The target was the DNA mismatch repair protein MutT from Rhizobiaceae: MSSISPALITNGIAENTIFRLDRLDLTVSPDPHPLLLSHAAEISDNWAAEVAANPSLYDGQMVLHSRITLSAGAVHAVGHVVPFSTLLYWRKAKPAGGAAHLFSIPVLLSADNAVIAIKMGAHTANPGKVYCAAGSLDPEDVIDGRCDADLNMAREVLEETGLSLADAVSVGDFHALHADDYVTLFRVYRFAEDAETLVGRIGAHAADEADPEIAGVVAIRDADPARHGYAHFMPPMLAWLFEGGQTS

The starting binder was a 123-residue nanobody (VHH): EVQLVESGGGLVQPGRSLTLSCAASGFTVSRYLVGWYRQAPGKQRELVAAIRRGRTDYADSVKGRFTISRDNAKNSIYLQMNSLRPEDTALYYCAKGPRDGIGGGWEPTFDYWGQGTQVTVSS

This is the structural model for those sequences.
Amino acid sequence: MSSISPALITNGIAENTIFRLDRLDLTVSPDPHPLLLSHAAEISDNWAAEVAANPSLYDGQMVLHSRITLSAGAVHAVGHVVPFSTLLYWRKAKPAGGAAHLFSIPVLLSADNAVIAIKMGAHTANPGKVYCAAGSLDPEDVIDGRCDADLNMAREVLEETGLSLADAVSVGDFHALHADDYVTLFRVYRFAEDAETLVGRIGAHAADEADPEIAGVVAIRDADPARHGYAHFMPPMLAWLFEGGQTS
Amino acid sequence: EVQLVESGGGLVQPGRSLTLSCAASGFTVSRYLVGWYRQAPGKQRELVAAIRRGRTDYADSVKGRFTISRDNAKNSIYLQMNSLRPEDTALYYCAKGPRDGIGGGWEPTFDYWGQGTQVTVSS
Repeated sequence: MSSISPALITNGIAENTIFRLDRLDLTVSPDPHPLLLSHAAEISDNWAAEVAANPSLYDGQMVLHSRITLSAGAVHAVGHVVPFSTLLYWRKAKPAGGAAHLFSIPVLLSADNAVIAIKMGAHTANPGKVYCAAGSLDPEDVIDGRCDADLNMAREVLEETGLSLADAVSVGDFHALHADDYVTLFRVYRFAEDAETLVGRIGAHAADEADPEIAGVVAIRDADPARHGYAHFMPPMLAWLFEGGQTS
Repeated sequence: EVQLVESGGGLVQPGRSLTLSCAASGFTVSRYLVGWYRQAPGKQRELVAAIRRGRTDYADSVKGRFTISRDNAKNSIYLQMNSLRPEDTALYYCAKGPRDGIGGGWEPTFDYWGQGTQVTVSS
């Protein structure tokens, strides 16, 4: 029997089940990701085939995790800076021991209880998809072997929306959910403005930045998973938010 | 409309230097993945250098010789090419990729290119 431990340790927490965090420990090791050591040839061969089929692919640097441990009230993660080809191989081959991938999502909530989200433009990889303003963890988010999820979210919101998370009138606790070896962290930032005002501010920011990838700004007021073309983590988060009484 | 206009190509001797420029319009270069591709005759287009949020990446064949940079005030992207070799001969394209990806399924790809500027290194 293989003794290889999985990258994501859930401790019995079910998929798409949201839990509150007391502790969040996001570290990034300078060591190579174990997949780069054990599957270097396979990653290289897969990348060569992928680029041959699509020369536009960019093998940029990103953070991929070798271990994420979920427990009651806590998330601990060990990430590594890897080329994107590592993630691409992992998603396709699902090798034993594998990997896990973590993101942090700022949920922007208006005074009148709408989630303010961005709709992707037609020219993007995810045309028409609706998501909270967010980005992935990148090498520039790693400072002294650690990631600060709050700083990452604040930078992404400012860049994408022009809003400052420091202006939120309240900030909720971190929560987490997992599915398919992906872990989504999120927290709610309530703003003093109503949805119409926030949508207008973000639209003006996008126009000033000449941002061709944003098709619009959406105010979300219910948990209906079919309301928009959502990113996979959005439906369970919206159900938690609107149907679980989290807007008060 | 996204537009990318390269300039600065030419004929140079091996060991010399050349600076390529790319004027961008229709998007803000500081907010996007941007880079330089090259394509030699009969070969597939290859990424030479990329920059995003101040992090730079280079093809192994050009590391230490080429430098990508940008001027956000002029909305322009540059490639400084030093110690040029005959194998650097190619049509060089400025390229734009995506802003940020949503985790889980996001694929970073370049989606716009200019018409290119020819660099010829003759010995």

The site combined an acidic patch, including target Asp138, Glu140 and Glu159, with a more hydrophobic surface around target Leu57, Tyr58 and Phe84. Arginines in the binder's CDR2 loop faced the acids, while its long CDR3 loop ran alongside target Ser56 to Tyr58. Residues are numbered sequentially along each chain, without an antibody scheme. All structures and effects on binding were computed, and none was tested experimentally.

## Mutant 1

The substitutions I102P and G104P, both in CDR3, were predicted to boost binding and were carried forward. Binder Ile102 had only grazed target Tyr131, whereas Pro102 lay against target Met62 and Phe84 and formed backbone hydrogen bonds with Ser136. Binder Pro104 reached target Phe103 and Phe233, where glycine had made no lasting contact. The prolines may have stiffened the loop while supplying nonpolar surface, although their contributions were not separated.

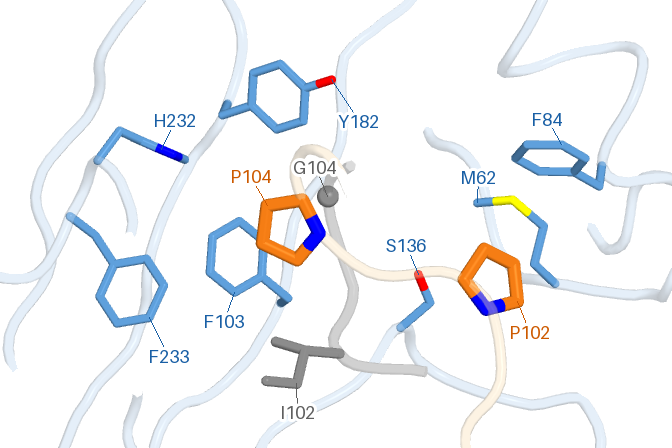
I102P and G104P, with the old binder overlaid on the new pose, old side chains gray, new ones orange, and target residues including Phe84, Phe103 and Ser136 blue. In every panel, a dashed line is a polar contact in that particular model; the discussion ignores those that don't recur across predictions.

## Mutant 2

Combining P102I with E107Y scored level with the running best, which was retained. The restored binder Ile102 still contacted target Met62, Phe84 and Ser136, so these contacts did not require proline. Binder Tyr107 exchanged the glutamate's salt bridge to target Arg91 for packing against Leu57 and Leu88, perhaps an even trade.

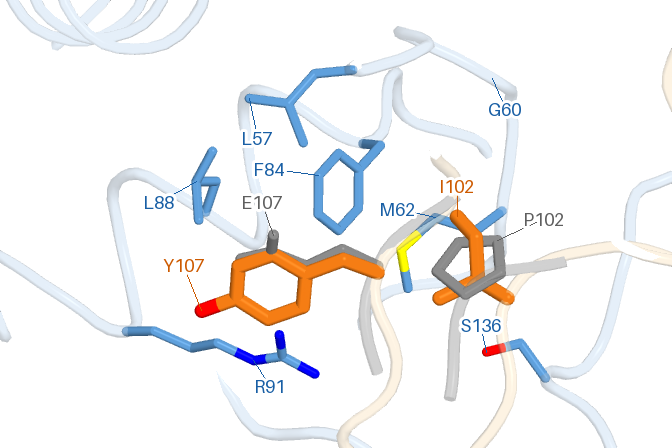
P102I and E107Y beside target Leu57, Met62, Phe84, Leu88 and Arg91.

## Mutant 3

The calculation neither favored nor disfavored Y32N with G103Q, and the pair was set aside. In CDR1, Tyr32 had hydrogen-bonded to target Glu209 and Asp211, while asparagine merely brushed Glu213. Binder position 103 made marginal contact as either residue. The contacts did not explain why losing those hydrogen bonds cost so little.

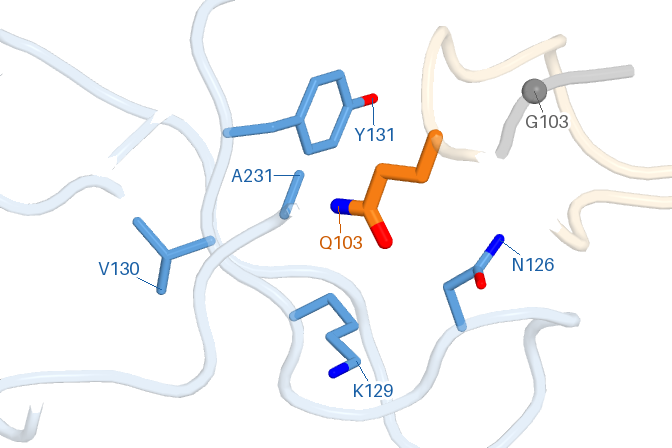
G103Q near target Asn126 and Tyr131, with the old binder overlaid on the new pose.

## Mutant 4

With L33I and W106T, the binder underperformed the running best in silico. Its CDR1 residue 33 still rested on target Tyr58, and CDR3 residue 106 remained loosely engaged. Elsewhere, hydrogen bonds from binder Tyr37 to target Pro55 and from binder Pro102 to target Ser136 disappeared, suggesting that one or both β-branched replacements had disturbed the surrounding structure.

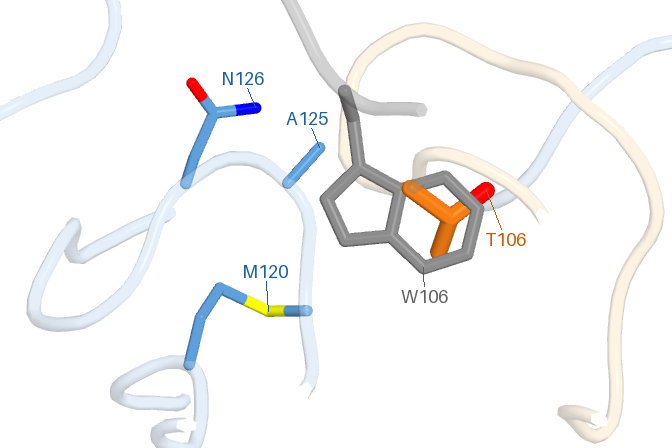
W106T near target Met120, Ala125 and Asn126.

## Mutant 5

Pairing R53W with W106T was disfavored by the calculation. In CDR2, Arg53 had formed salt bridges with target Asp138, Glu140 and Glu159, which neutral tryptophan only skimmed. Lost charge complementarity was a plausible cause, but W106T, again making little contact, had now appeared in two poorer mutants and could also have contributed.

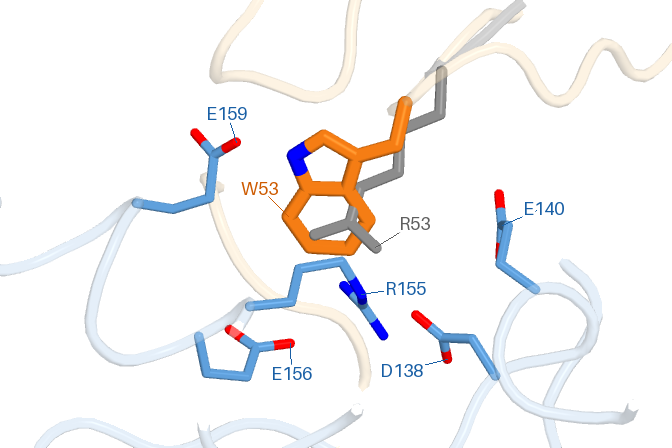
R53W facing target Asp138, Glu140, Arg155 and Glu159.

## Mutant 6

The CDR3 substitutions R99T and P104G scored below the running best. Binder Thr99 hydrogen-bonded to target Glu213 but lacked the arginine's salt bridge to Glu209 and its contacts with Glu159. Binder Gly104 gained a backbone hydrogen bond to target Arg91 while giving up the proline's packing against Phe103 and Phe233. Either loss, or a more flexible loop, could have outweighed the new bonds.

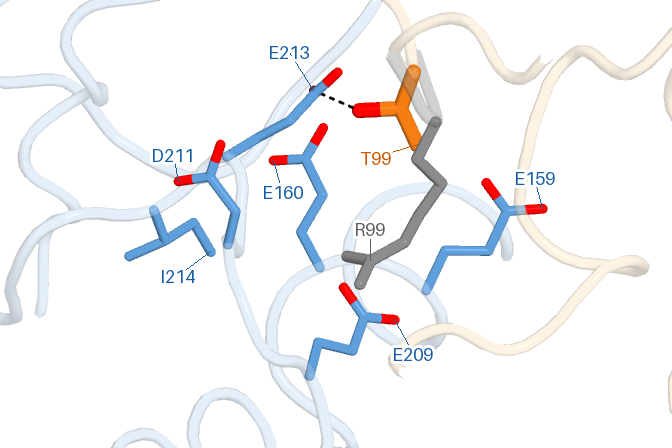
R99T among target Glu159, Glu160, Glu209 and Glu213.

## Mutant 7

Together, P98N and W106Y outperformed the running best in silico by a wide margin, and both were kept. Direct contacts did not explain the gain: binder residue 98 still only grazed target Glu213, and Tyr106 had no persistent partner where tryptophan had made glancing contacts. Elsewhere, binder Arg52 switched its salt bridge from target Asp138 to Glu159, and binder Arg99 gained one with target Glu156. Removing a proline and shrinking an aromatic ring may have let CDR3 settle differently.

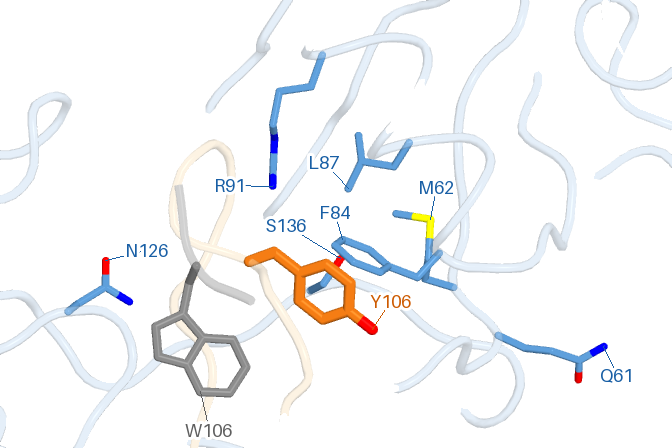
W106Y with target Met62, Phe84, Leu87, Arg91 and Ser136.

## Mutant 8

R53L and D57Y, both in CDR2, were predicted to diminish binding relative to the new running best. Binder Leu53 preserved packing against target Glu140 and Arg155 but could not form the salt bridges to Glu140 and Glu159. Binder Tyr57 settled against target Tyr58, which aspartate had scarcely reached. The added packing apparently failed to compensate for the missing positive charge.

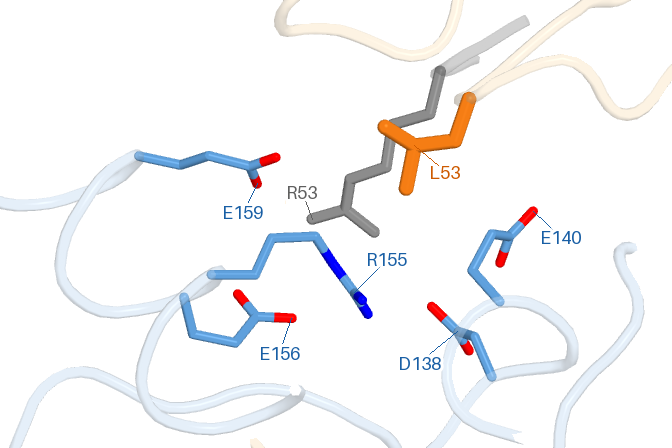
R53L beside target Glu140, Arg155 and Glu159.

## Mutant 9

Introducing Y106W and P108W left predicted binding about unchanged, and neither was adopted. Binder Trp106 engaged target Arg91, Asn126 and Tyr131, unlike the tyrosine. Binder Trp108 kept the backbone hydrogen bond to target Tyr58 and extended its packing to Tyr58, Gly60 and Gln61. More contact thus brought no net benefit, and the reversion at 106 cautioned against crediting tyrosine alone for the earlier gain.

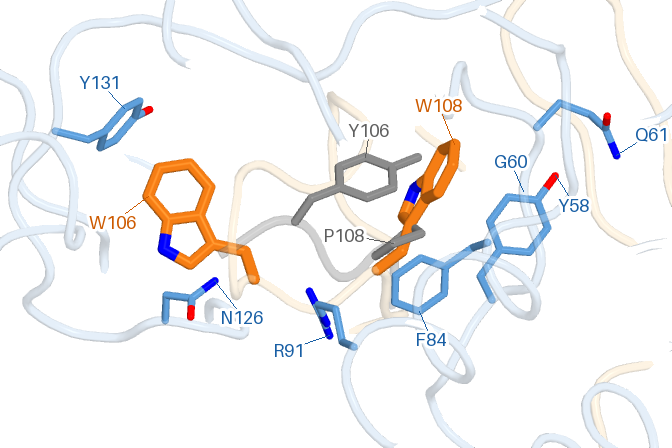
Y106W and P108W with target Tyr58, Phe84, Asn126 and Tyr131.

## Mutant 10

The mutant carrying Y106I and F110S scored far below the running best. In CDR3, Ser110 maintained a backbone hydrogen bond to target Ser56 but lost the phenylalanine's packing against Tyr58. Hydrogen bonds from binder framework residues Tyr37 and Gln44 also vanished, although binder Ile106 gained contact with target Tyr131. Uncovering target Tyr58 was a likely cost, but an effect of isoleucine could not be excluded.

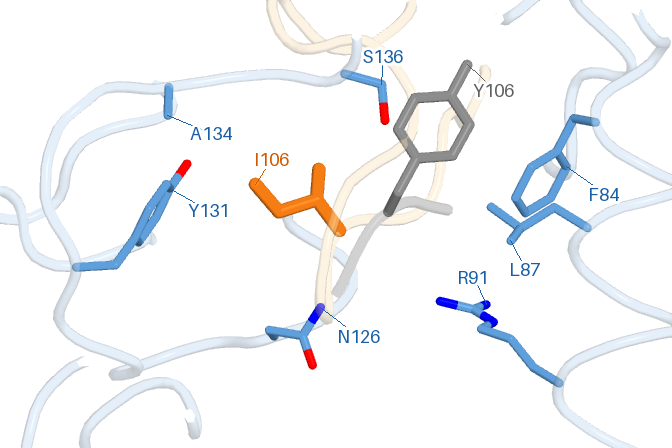
Y106I near target Phe84, Leu87 and Tyr131.

## Mutant 11

D57W with T109Y performed much like the running best in silico and was not retained. Binder Trp57 leaned on target Tyr58, replacing the aspartate's faint contact. In CDR3, Tyr109 kept the threonine's contact with target Ser56, lost Leu57, and both packed against and hydrogen-bonded to Ala125. These larger rings added contact without evident advantage.

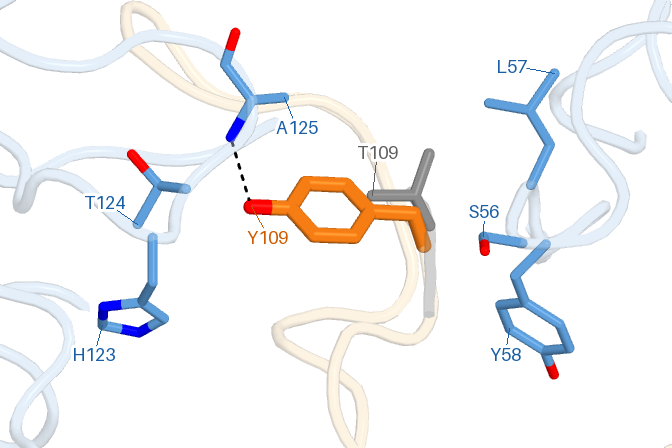
T109Y beside target Ser56, Leu57 and Ala125.

## Mutant 12

T109F and D111N were favored by the calculation, and this mutant became the running best. Binder Phe109 preserved the threonine's contacts with target Ser56 and Leu57 while also reaching Thr124 and Ala125. Binder Asp111 had lain near the like-charged target Glu213, whereas neutral asparagine lightly touched His123. Broader nonpolar packing and relief of repulsion were both plausible contributors.

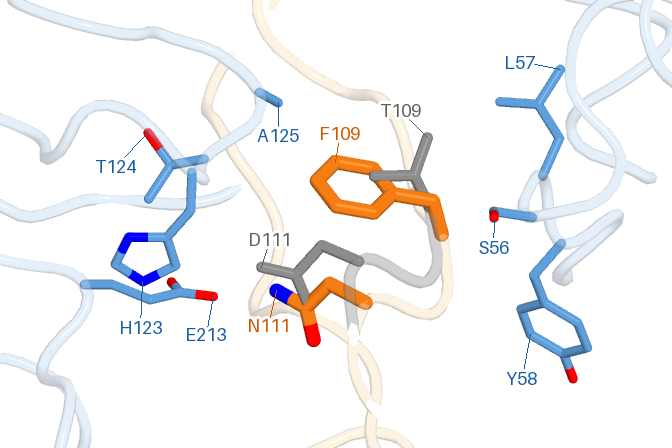
T109F and D111N with target Leu57, His123, Thr124, Ala125 and Glu213.

## Mutant 13

R55F and E107H made no appreciable difference to predicted binding, so the running best stood. In CDR2, Phe55 kept the arginine's contact with target Pro139 and added Glu140. Binder His107 stayed against target Phe84 but lost Leu57. Neither original residue formed a salt bridge in the running best, which may explain why their charges were dispensable.

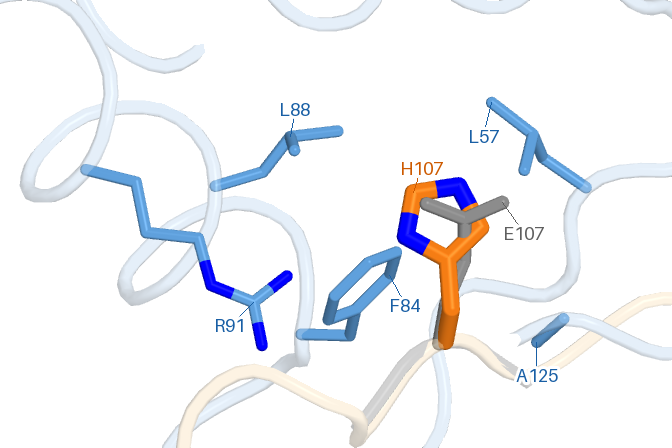
E107H near target Leu57, Phe84 and Arg91.

## Mutant 14

The pair T28H and P108I scored on a par with the running best and was left behind. In CDR1, His28 hydrogen-bonded to target Asp208, where threonine had only brushed Glu209. Binder Ile108 lost contact with target Phe84 but kept the backbone hydrogen bond to Tyr58. That bond persisted with proline, tryptophan and isoleucine, possibly accounting for the position's tolerance.

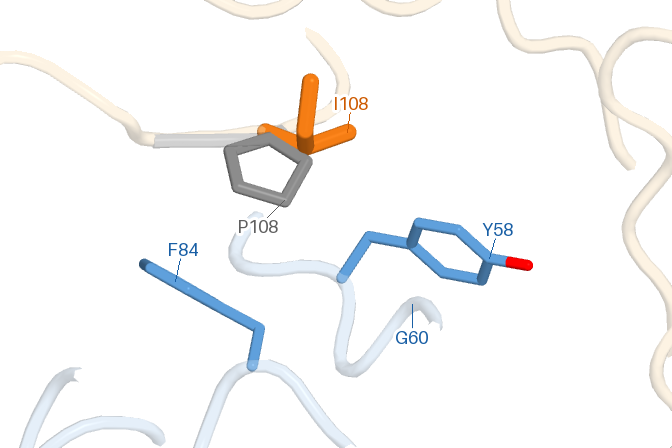
P108I beside target Tyr58, Gly60 and Phe84.

## Mutant 15

With R55S and P102I, the calculation showed no clear preference, and the running best remained. Binder Ser55 largely withdrew from target Pro139. Binder Pro102 by now occupied a mostly nonpolar pocket around target Phe103, Tyr131 and Ala134, and isoleucine retained these contacts while losing Ile105 and Phe233. Either nonpolar side chain seemed adequate there.

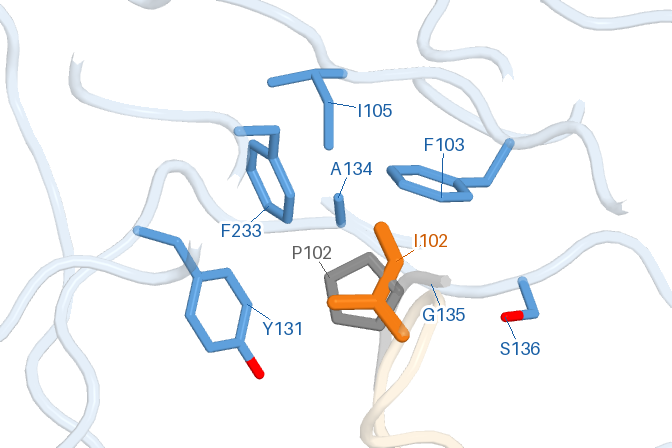
P102I among target Phe103, Ile105, Tyr131, Ala134 and Phe233.

## Mutant 16

R31N combined with F110A underperformed in silico. In CDR1, Asn31 forfeited the arginine's salt bridge to target Glu209. Binder Ala110, like serine before it, held the backbone bond to target Ser56 but no longer covered Tyr58. This again suggested a role for the aromatic ring, although the lost salt bridge confounded the comparison.

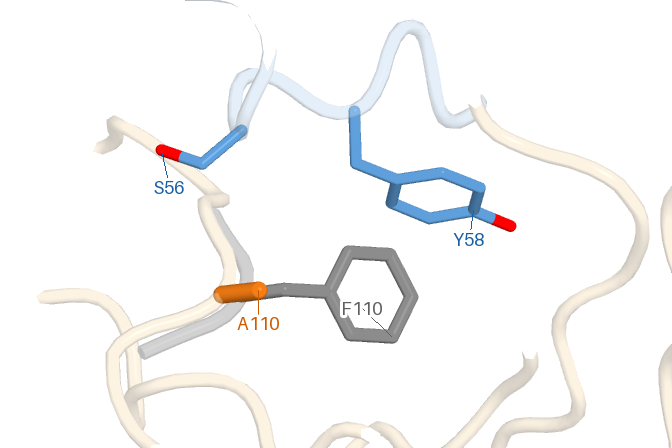
F110A beside target Ser56 and Tyr58.

## Mutant 17

P104L and N111S were predicted to diminish binding. Binder Leu104 retained the proline's contacts with target Arg91, Tyr182 and His232 but lost Phe103, and neighboring binder Gly103 lost its hydrogen bond to target Arg91. Binder Ser111 gave up only a faint contact with target His123. Altered loop geometry at 104 seemed the likelier cause, though it was not isolated.

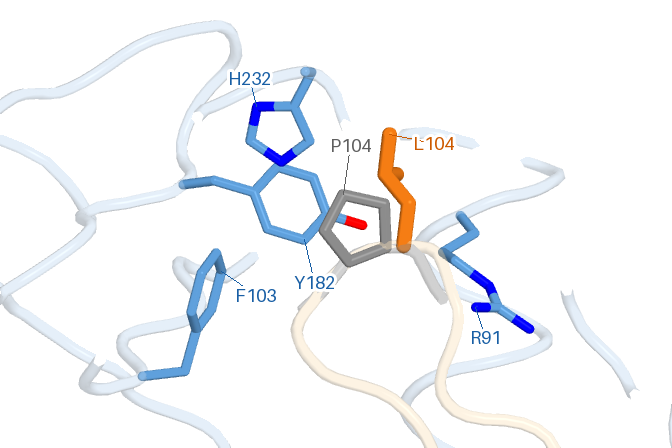
P104L with target Arg91, Phe103, Tyr182 and His232.

## The resulting design

Mutant 12 was the best overall, scoring far above the start with P98N, I102P, G104P, W106Y, T109F and D111N: EVQLVESGGGLVQPGRSLTLSCAASGFTVSRYLVGWYRQAPGKQRELVAAIRRGRTDYADSVKGRFTISRDNAKNSIYLQMNSLRPEDTALYYCAKGNRDGPGPGYEPFFNYWGQGTQVTVSS

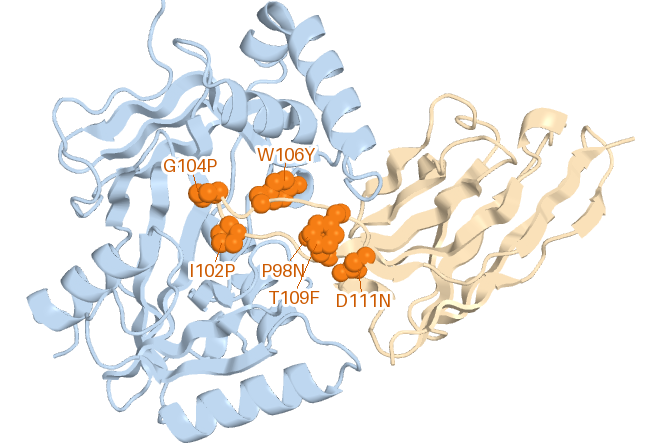
The final complex, with the target pale blue, the binder pale orange and the substituted side chains as orange spheres.

In this model, CDR3 carried most of the interface. Binder Pro102 and Pro104 both met target Phe103, binder Tyr106 now packed against target Met62, Phe84 and Leu87, and the backbones of binder residues 108 and 110 paired with target Tyr58 and Ser56.

Because substitutions came in pairs, preferences at single positions remained inferences. The predictions favored a binder with proline or isoleucine at 102, proline at 104, Asn98 alongside an aromatic residue at 106, Phe109 together with neutral Asn111, and Phe110 against target Tyr58. They also favored keeping binder arginines at 53, and possibly 31 and 99, opposite the target's acids. Binder positions 55, 57, 107 and 108 tolerated varied side chains, with no evident reward for bulk. The changes to avoid, by these predictions, were small residues at 110, threonine or isoleucine at 106, glycine or leucine at 104, and hydrophobic replacements for Arg53.